The target is the type VI secretion system tube protein Hcp from a Betaproteobacteria bacterium, and the binder is a nanobody; each chain is numbered sequentially as shown.

Target sequence: MATDIFLKIDGMKGEATDVNHKDEVELLGWSWGVSEALISSGAGGIVGGTPKIGNFVVSKHLDKASPRLLEACLTAKHINEVVLTQRRAAGGKFSFLTITLKDVLISSLGDSDTGADPRPTENVAFVFSKVIYEYVPQKPSGQPDTPLLLRWDVKTNKKFRGSIQ

Starting binder, the first reference: QVQLQESGGGLVQAGGSLRLSCAASGSSIRDMNVGWYRQAPGKQRELVAHSLISGFIIYADSVKGRFTISRDNAKNTVYLQMNSLKPEDTAVYYCNAIADEEGTGNEKYWGQGTQVTVSS

Every structure and every binding effect described here is a computational prediction, and none of it has been checked by experiment.

The first step changes three binder residues: aspartate 31 to phenylalanine in CDR1, and aspartate 100 to glycine and asparagine 106 to glutamate in CDR3. In the reference, Asp31 forms a salt bridge with the target's Arg151, and its side chain hydrogen-bonds to the backbone of Gly162. Asp100 forms a salt bridge with the target's Lys159, bonds to the backbone of Arg151 and packs against Leu149 and Leu150. Asn106 packs on Leu149 and bonds to its backbone. With all three mutations, the modelled interaction gets much weaker, so the reference stays. The model no longer places the binder reliably, so no new contacts can be read. One likely factor is that glycine at 100 has no charge to offer Lys159.

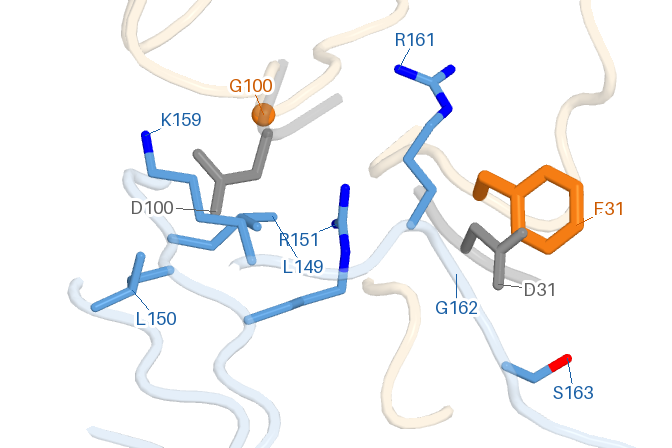
Close-up of aspartate 31 to phenylalanine and aspartate 100 to glycine, old side chains gray, new ones orange, and target residues including Arg151, Lys159 and Gly162 in blue. The close-ups each come from a single predicted structure, whose polar contacts are dashed; the text follows the consensus of the predictions, so the two can differ.

Next come serine 54 to alanine and tyrosine 59 to isoleucine in CDR2, with isoleucine 98 to valine in CDR3. The binder's Ser54 packs on the target's Thr98 and hydrogen-bonds to Glu134 through both its backbone and its side chain. Tyr59 only grazes Pro144, while Ile98 rests on Thr146 and Pro147. Here the modelled interaction weakens, though less drastically than in the first step, and the reference is kept. The predicted pose is again too uncertain to show new contacts. Alanine lacks the hydroxyl that serine offers Glu134, which may be part of the cost.

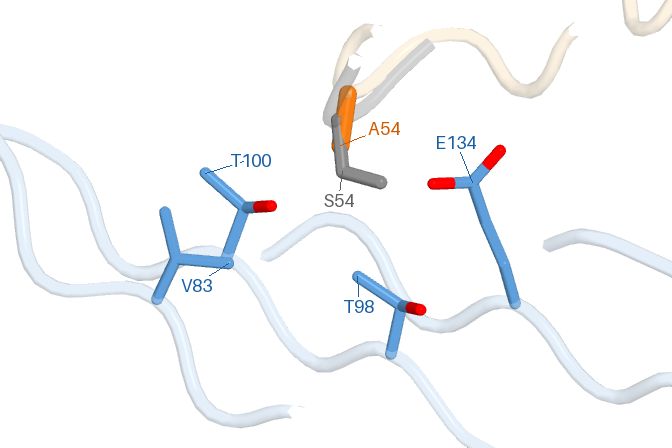
Close-up of serine 54 to alanine, with target residues Thr98, Thr100 and Glu134.

The third step combines isoleucine 58 to valine in CDR2 with aspartate 100 to glutamate and glycine 105 to aspartate in CDR3. Ile58 packs on the target's Val136 and Pro144, Asp100 has the Lys159 and Arg151 contacts already described, and Gly105 makes only slight contact with Lys159. The result is a much weaker modelled interaction and no trustworthy pose, so nothing is carried forward. Glutamate keeps the negative charge at 100 but is longer, and the extra length may not fit; the other two mutations could also contribute.

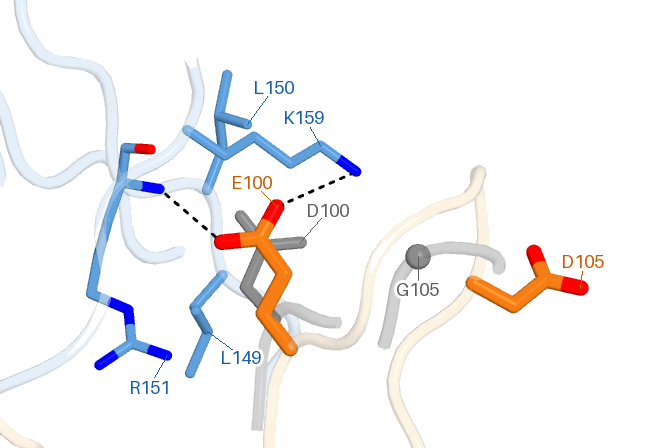
Close-up of aspartate 100 to glutamate and glycine 105 to aspartate, with target residues Leu149, Arg151 and Lys159.

In another step, arginine 30 becomes valine and aspartate 31 becomes serine, both in CDR1, while glycine 105 in CDR3 becomes phenylalanine. Arg30 lies at the edge of the target's Arg151 and Ser163, Asp31 holds its salt bridge to Arg151, and Gly105 hardly meets Lys159. The modelled interaction stays about as strong as before, and the reference does not change. Ser31 keeps only its packing on Gly162, Val30 has no steady contact, and Phe105 now lies against the target's Leu148. The binder's Glu102 and Thr104 also gain hydrogen bonds to Lys159. These additions may offset the lost salt bridge.

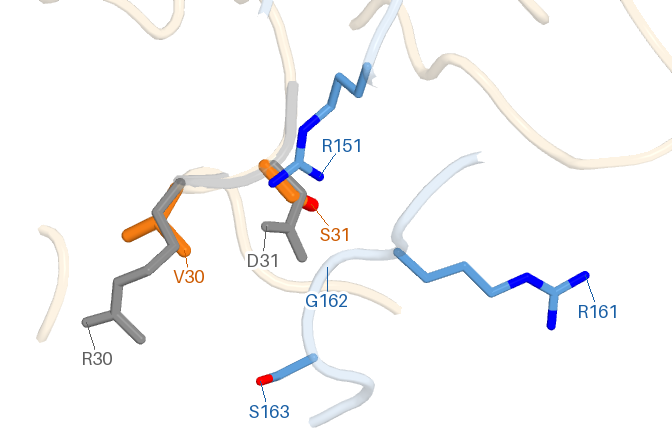
Close-up of arginine 30 to valine and aspartate 31 to serine, with target residues Arg151, Gly162 and Ser163.

The fifth step takes isoleucine 53 to histidine and serine 54 to arginine in CDR2, plus isoleucine 98 to glutamine in CDR3. In the reference, Ile53 packs on the target's Ile132, Leu149 and Arg151, and its backbone bonds to Glu134. Ser54 touches Thr98 and Glu134, and Ile98 covers Thr146 and Pro147. Together the mutations make the modelled interaction much weaker, and they are dropped. The new contacts cannot be trusted, but replacing two greasy isoleucines with polar side chains probably suits this surface poorly.

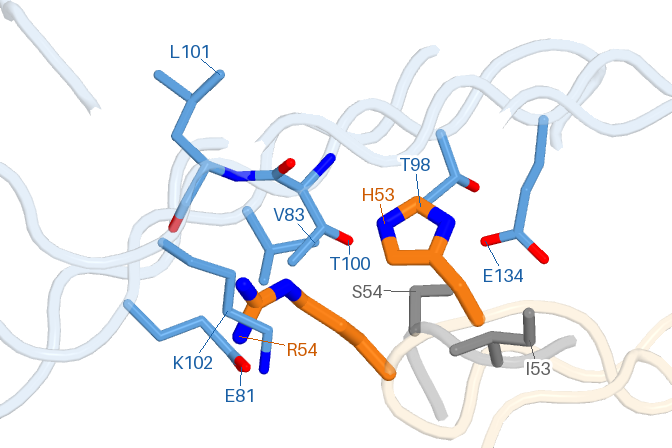
Close-up of isoleucine 53 to histidine and serine 54 to arginine, the variant laid onto the earlier design's pose, with target residues Thr98, Thr100 and Glu134.

Now aspartate 31 goes to glutamate in CDR1, tyrosine 59 to aspartate in CDR2 and glutamate 102 to glutamine in CDR3. Asp31 is the salt-bridge partner of the target's Arg151, whereas Tyr59 and Glu102 make only marginal contact with Pro144 and Lys159. Again the modelled interaction becomes much weaker, and the reference survives. With no dependable pose and two of the three sites barely engaged, the contacts do not explain the size of the loss.

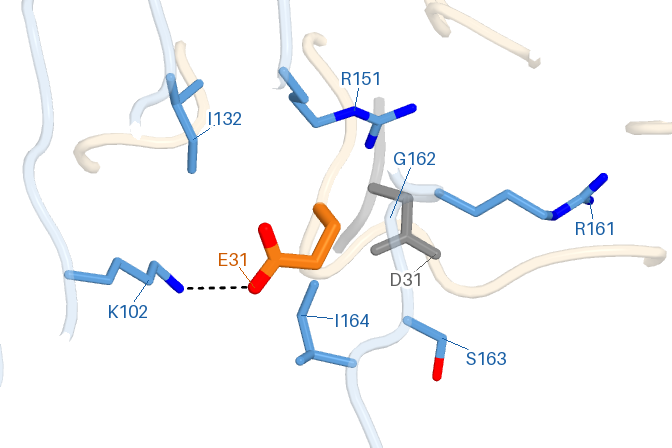
Close-up of aspartate 31 to glutamate, with target residues Arg151, Arg161 and Gly162.

The seventh step mutates phenylalanine 56 to tyrosine and isoleucine 58 to leucine in CDR2, and asparagine 106 to glycine in CDR3. Phe56 packs on the target's His21 and Ser95, Ile58 on Val136 and Pro144, and Asn106 both packs on Leu149 and bonds to its backbone. A much weaker modelled interaction follows, so all three are discarded. The pose is unreliable, but glycine has no side chain to replace the Asn106 bond, which could explain part of the drop.

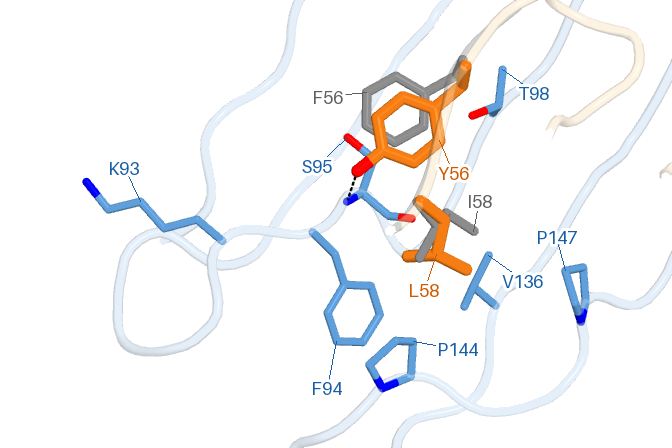
Close-up of phenylalanine 56 to tyrosine and isoleucine 58 to leucine, with target residues Ser95, Val136 and Pro144.

Two aspartates enter CDR2 next, through serine 54 to aspartate and phenylalanine 56 to aspartate, alongside asparagine 106 to glutamine in CDR3. The residues replaced are the binder's Ser54, bonded to the target's Glu134; Phe56, on His21 and Ser95; and Asn106, on Leu149. The modelled interaction is much weaker for it, and the reference remains. New contacts are not readable. Aspartate at 54 would bring a negative charge near the target's own negative Glu134, a plausible source of repulsion.

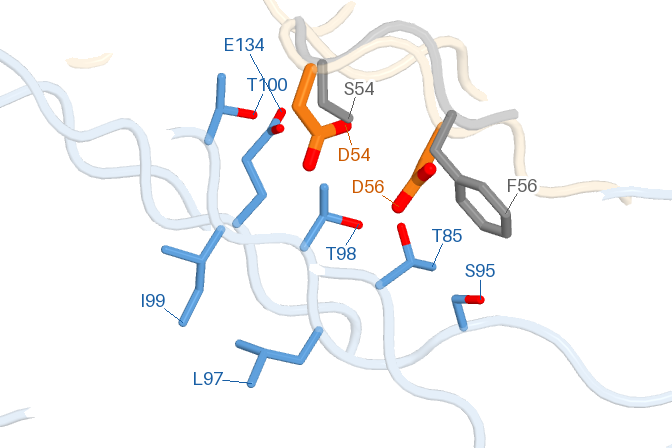
Close-up of serine 54 to aspartate and phenylalanine 56 to aspartate, the variant laid onto the earlier design's pose, with target residues Ser95, Thr98 and Glu134.

The ninth step brings asparagine 33 to isoleucine and valine 34 to methionine in CDR1, with lysine 108 to asparagine in CDR3. Asn33 hydrogen-bonds to the target's Glu134, Val34 has no steady contact, and Lys108 packs on Thr146. This time the modelled interaction gets much stronger, and all three mutations pass into a new reference. Ile33 gives up the hydrogen bond but packs on Glu134, Pro147 and Leu149. Met34 still touches nothing steadily, Asn108 only skims Thr146, and Ile98 loses its contact there. The greasy fit of Ile33 against Pro147 and Leu149 is the likeliest contributor, though the three were not separated.

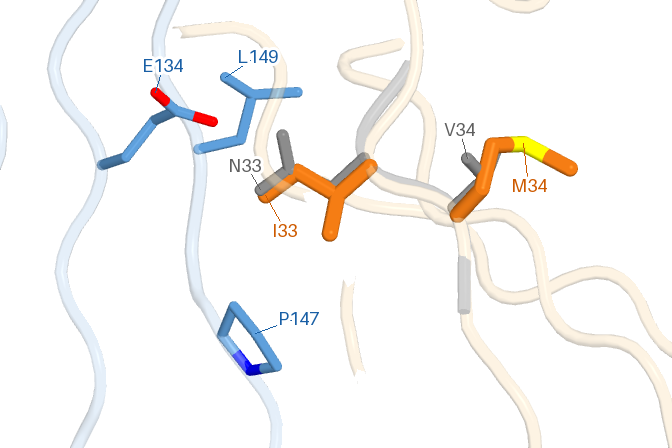
Close-up of asparagine 33 to isoleucine and valine 34 to methionine, with target residues Glu134, Pro147 and Leu149.

From that reference, phenylalanine 56 in CDR2 changes to alanine, while in CDR3 glutamate 102 changes to proline and glycine 103 to glutamate. Phe56 now packs only on the target's Ser95, Glu102 makes faint contact with Lys159 and Arg161, and Gly103 has no steady partner. The modelled interaction gets stronger, and the trio joins the reference. Ala56 and Pro102 touch the target only lightly, and Glu103 does not hold on to it. Nearby, Leu52 gains packing on Val136 and Ile53 on Glu134, while Ser54 trades its side-chain bond to Glu134 for one to Thr98. The smaller Ala56 may let its CDR2 neighbors settle closer.

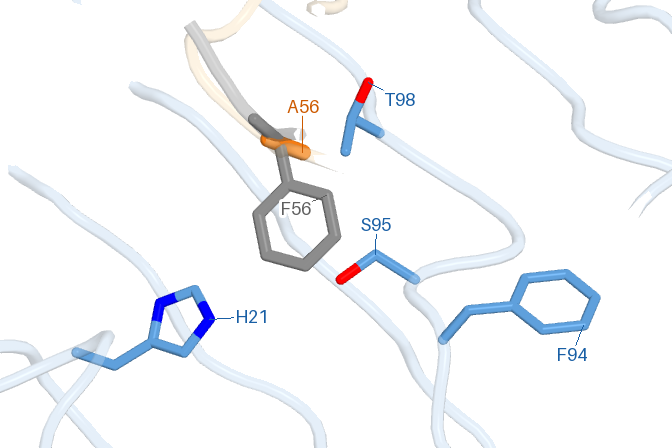
Close-up of phenylalanine 56 to alanine, with target residues His21, Ser95 and Thr98.

The following step sets isoleucine 33 to threonine and returns two positions to their starting residues: alanine 56 to phenylalanine and proline 102 to glutamate. In the reference Ile33 packs on the target's Glu134, Pro147 and Leu149, while Ala56 and Pro102 make only light contact. The modelled interaction falls back sharply, so the reference holds. Thr33 bonds to Glu134 and still packs on Pro147, but it loses Leu149; Phe56 regains Ser95, and Leu52 loses its packing on Glu134. Threonine's smaller, more polar side chain probably covers the greasy patch less well, although the two reversals may also cost something.

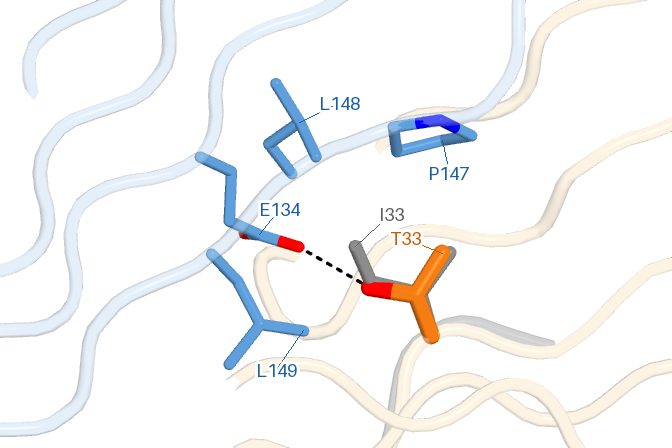
Close-up of isoleucine 33 to threonine, with target residues Glu134, Pro147 and Leu149.

Histidine is then placed at two sites, isoleucine 33 to histidine in CDR1 and isoleucine 53 to histidine in CDR2, with asparagine 106 to leucine in CDR3. Both isoleucines pack on the target's Glu134 and Leu149, and Asn106 bonds to the backbone of Leu149. The modelled interaction is much weaker, and the reference is unchanged. His33 keeps its packing and adds a bond to the Leu148 backbone; His53 bonds to Arg151; Leu106 packs on Leu148 and Leu149. More hydrogen bonds therefore do not mean a better design here. Leucine cannot replace the side-chain bond of Asn106, which may be one reason.

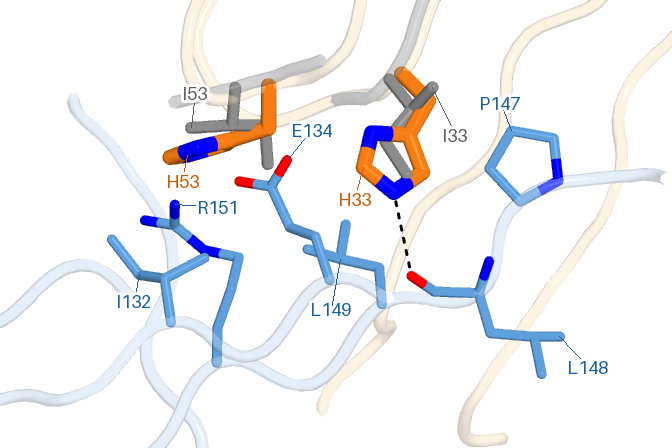
Close-up of isoleucine 33 to histidine and isoleucine 53 to histidine, with target residues Glu134, Leu149 and Arg151.

Another step tries aspartate 31 to asparagine in CDR1, with proline 102 to glutamate and asparagine 108 to glutamine in CDR3. Asp31 has its salt bridge to the target's Arg151, Pro102 scarcely meets Lys159, and Asn108 scarcely meets Thr146. Little changes in the modelled interaction, so the reference stands. Asn31 still hydrogen-bonds to Arg151 and packs there, Glu102 forms a salt bridge with Arg161, and Gln108 stays marginal. The new salt bridge may make up for the one lost at 31.

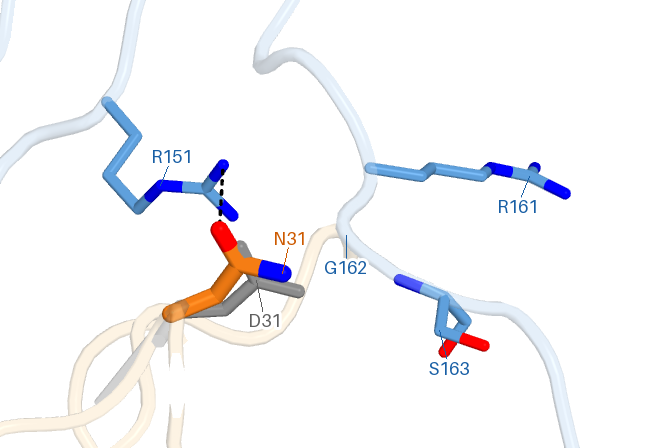
Close-up of aspartate 31 to asparagine, with target residues Arg151, Arg161 and Gly162.

Three core contacts change together when isoleucine 33 becomes leucine, leucine 52 becomes phenylalanine and aspartate 100 becomes valine. Ile33 and Leu52 both pack on the target's Glu134 and Pro147, and Asp100 forms its salt bridge with Lys159. The modelled interaction gets much weaker, with no dependable pose, and the reference is retained. Valine at 100 cannot pair with the positive charge of Lys159, a probable part of the loss.

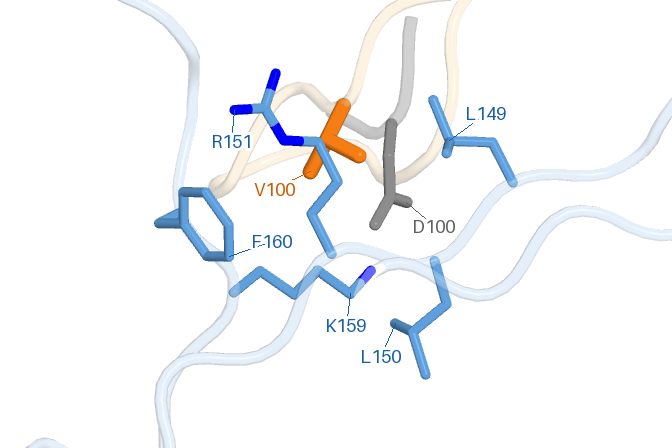
Close-up of aspartate 100 to valine, with target residues Leu149, Arg151 and Lys159.

The next step is arginine 30 to threonine and methionine 32 to leucine in CDR1, with isoleucine 57 to leucine in CDR2. Arg30 brushes the target's Arg151, and the other two have no steady contact with it. The modelled interaction gets stronger, and all three mutations are kept. Thr30 still only brushes Arg151, and Leu32 and Leu57 remain off the target, so the contacts do not explain the gain.

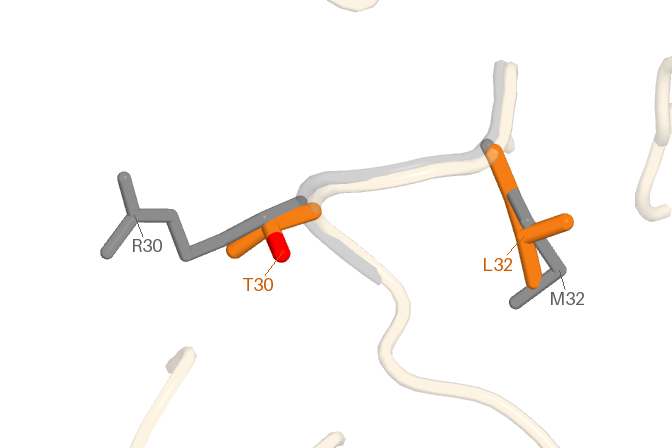
Close-up of arginine 30 to threonine and methionine 32 to leucine, with no target residue close enough to be drawn.

That last reference is the best design overall, with a predicted interaction much stronger than the starting binder's.

Final binder: QVQLQESGGGLVQAGGSLRLSCAASGSSITDLIMGWYRQAPGKQRELVAHSLISGALIYADSVKGRFTISRDNAKNTVYLQMNSLKPEDTAVYYCNAIADEPETGNENYWGQGTQVTVSS

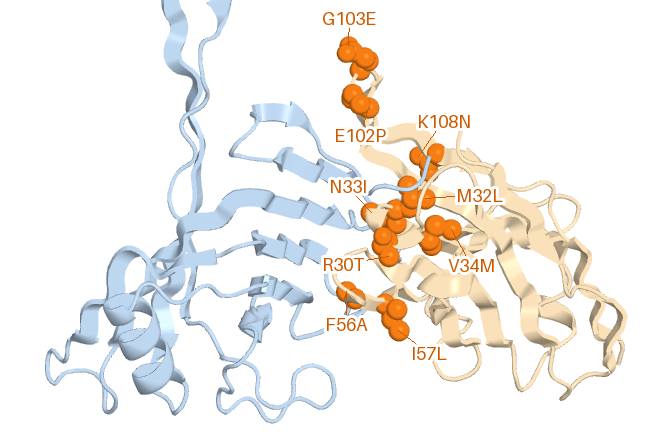
The whole final complex, target pale blue and binder pale orange, with the side chains that differ from the start shown as orange spheres.

Taken together, the predictions favor a binder that sets a greasy center against this target and frames it with a few exact polar contacts. At 33, isoleucine is favored over the asparagine, threonine, histidine and leucine seen there, against the target's Pro147 and Leu149. Leu52, Ile53, Ile58 and Ile98 extend that center, and every replacement tried at them came in a weaker combination. Asp100, facing Lys159, looks demanding: glycine, glutamate and valine all appear in much weaker designs. So do all four replacements of Asn106, which bonds to the Leu149 backbone. Ser54 is best left small and able to hydrogen-bond, without a charge. Asp31 is more forgiving, since serine and asparagine each appear in combinations that hold level, while phenylalanine and glutamate appear in much weaker ones. At 56, small alanine belongs to a stronger combination, and a bulky or charged residue is the riskier choice. Because the mutations always came in threes, these are leanings for single positions, not proof.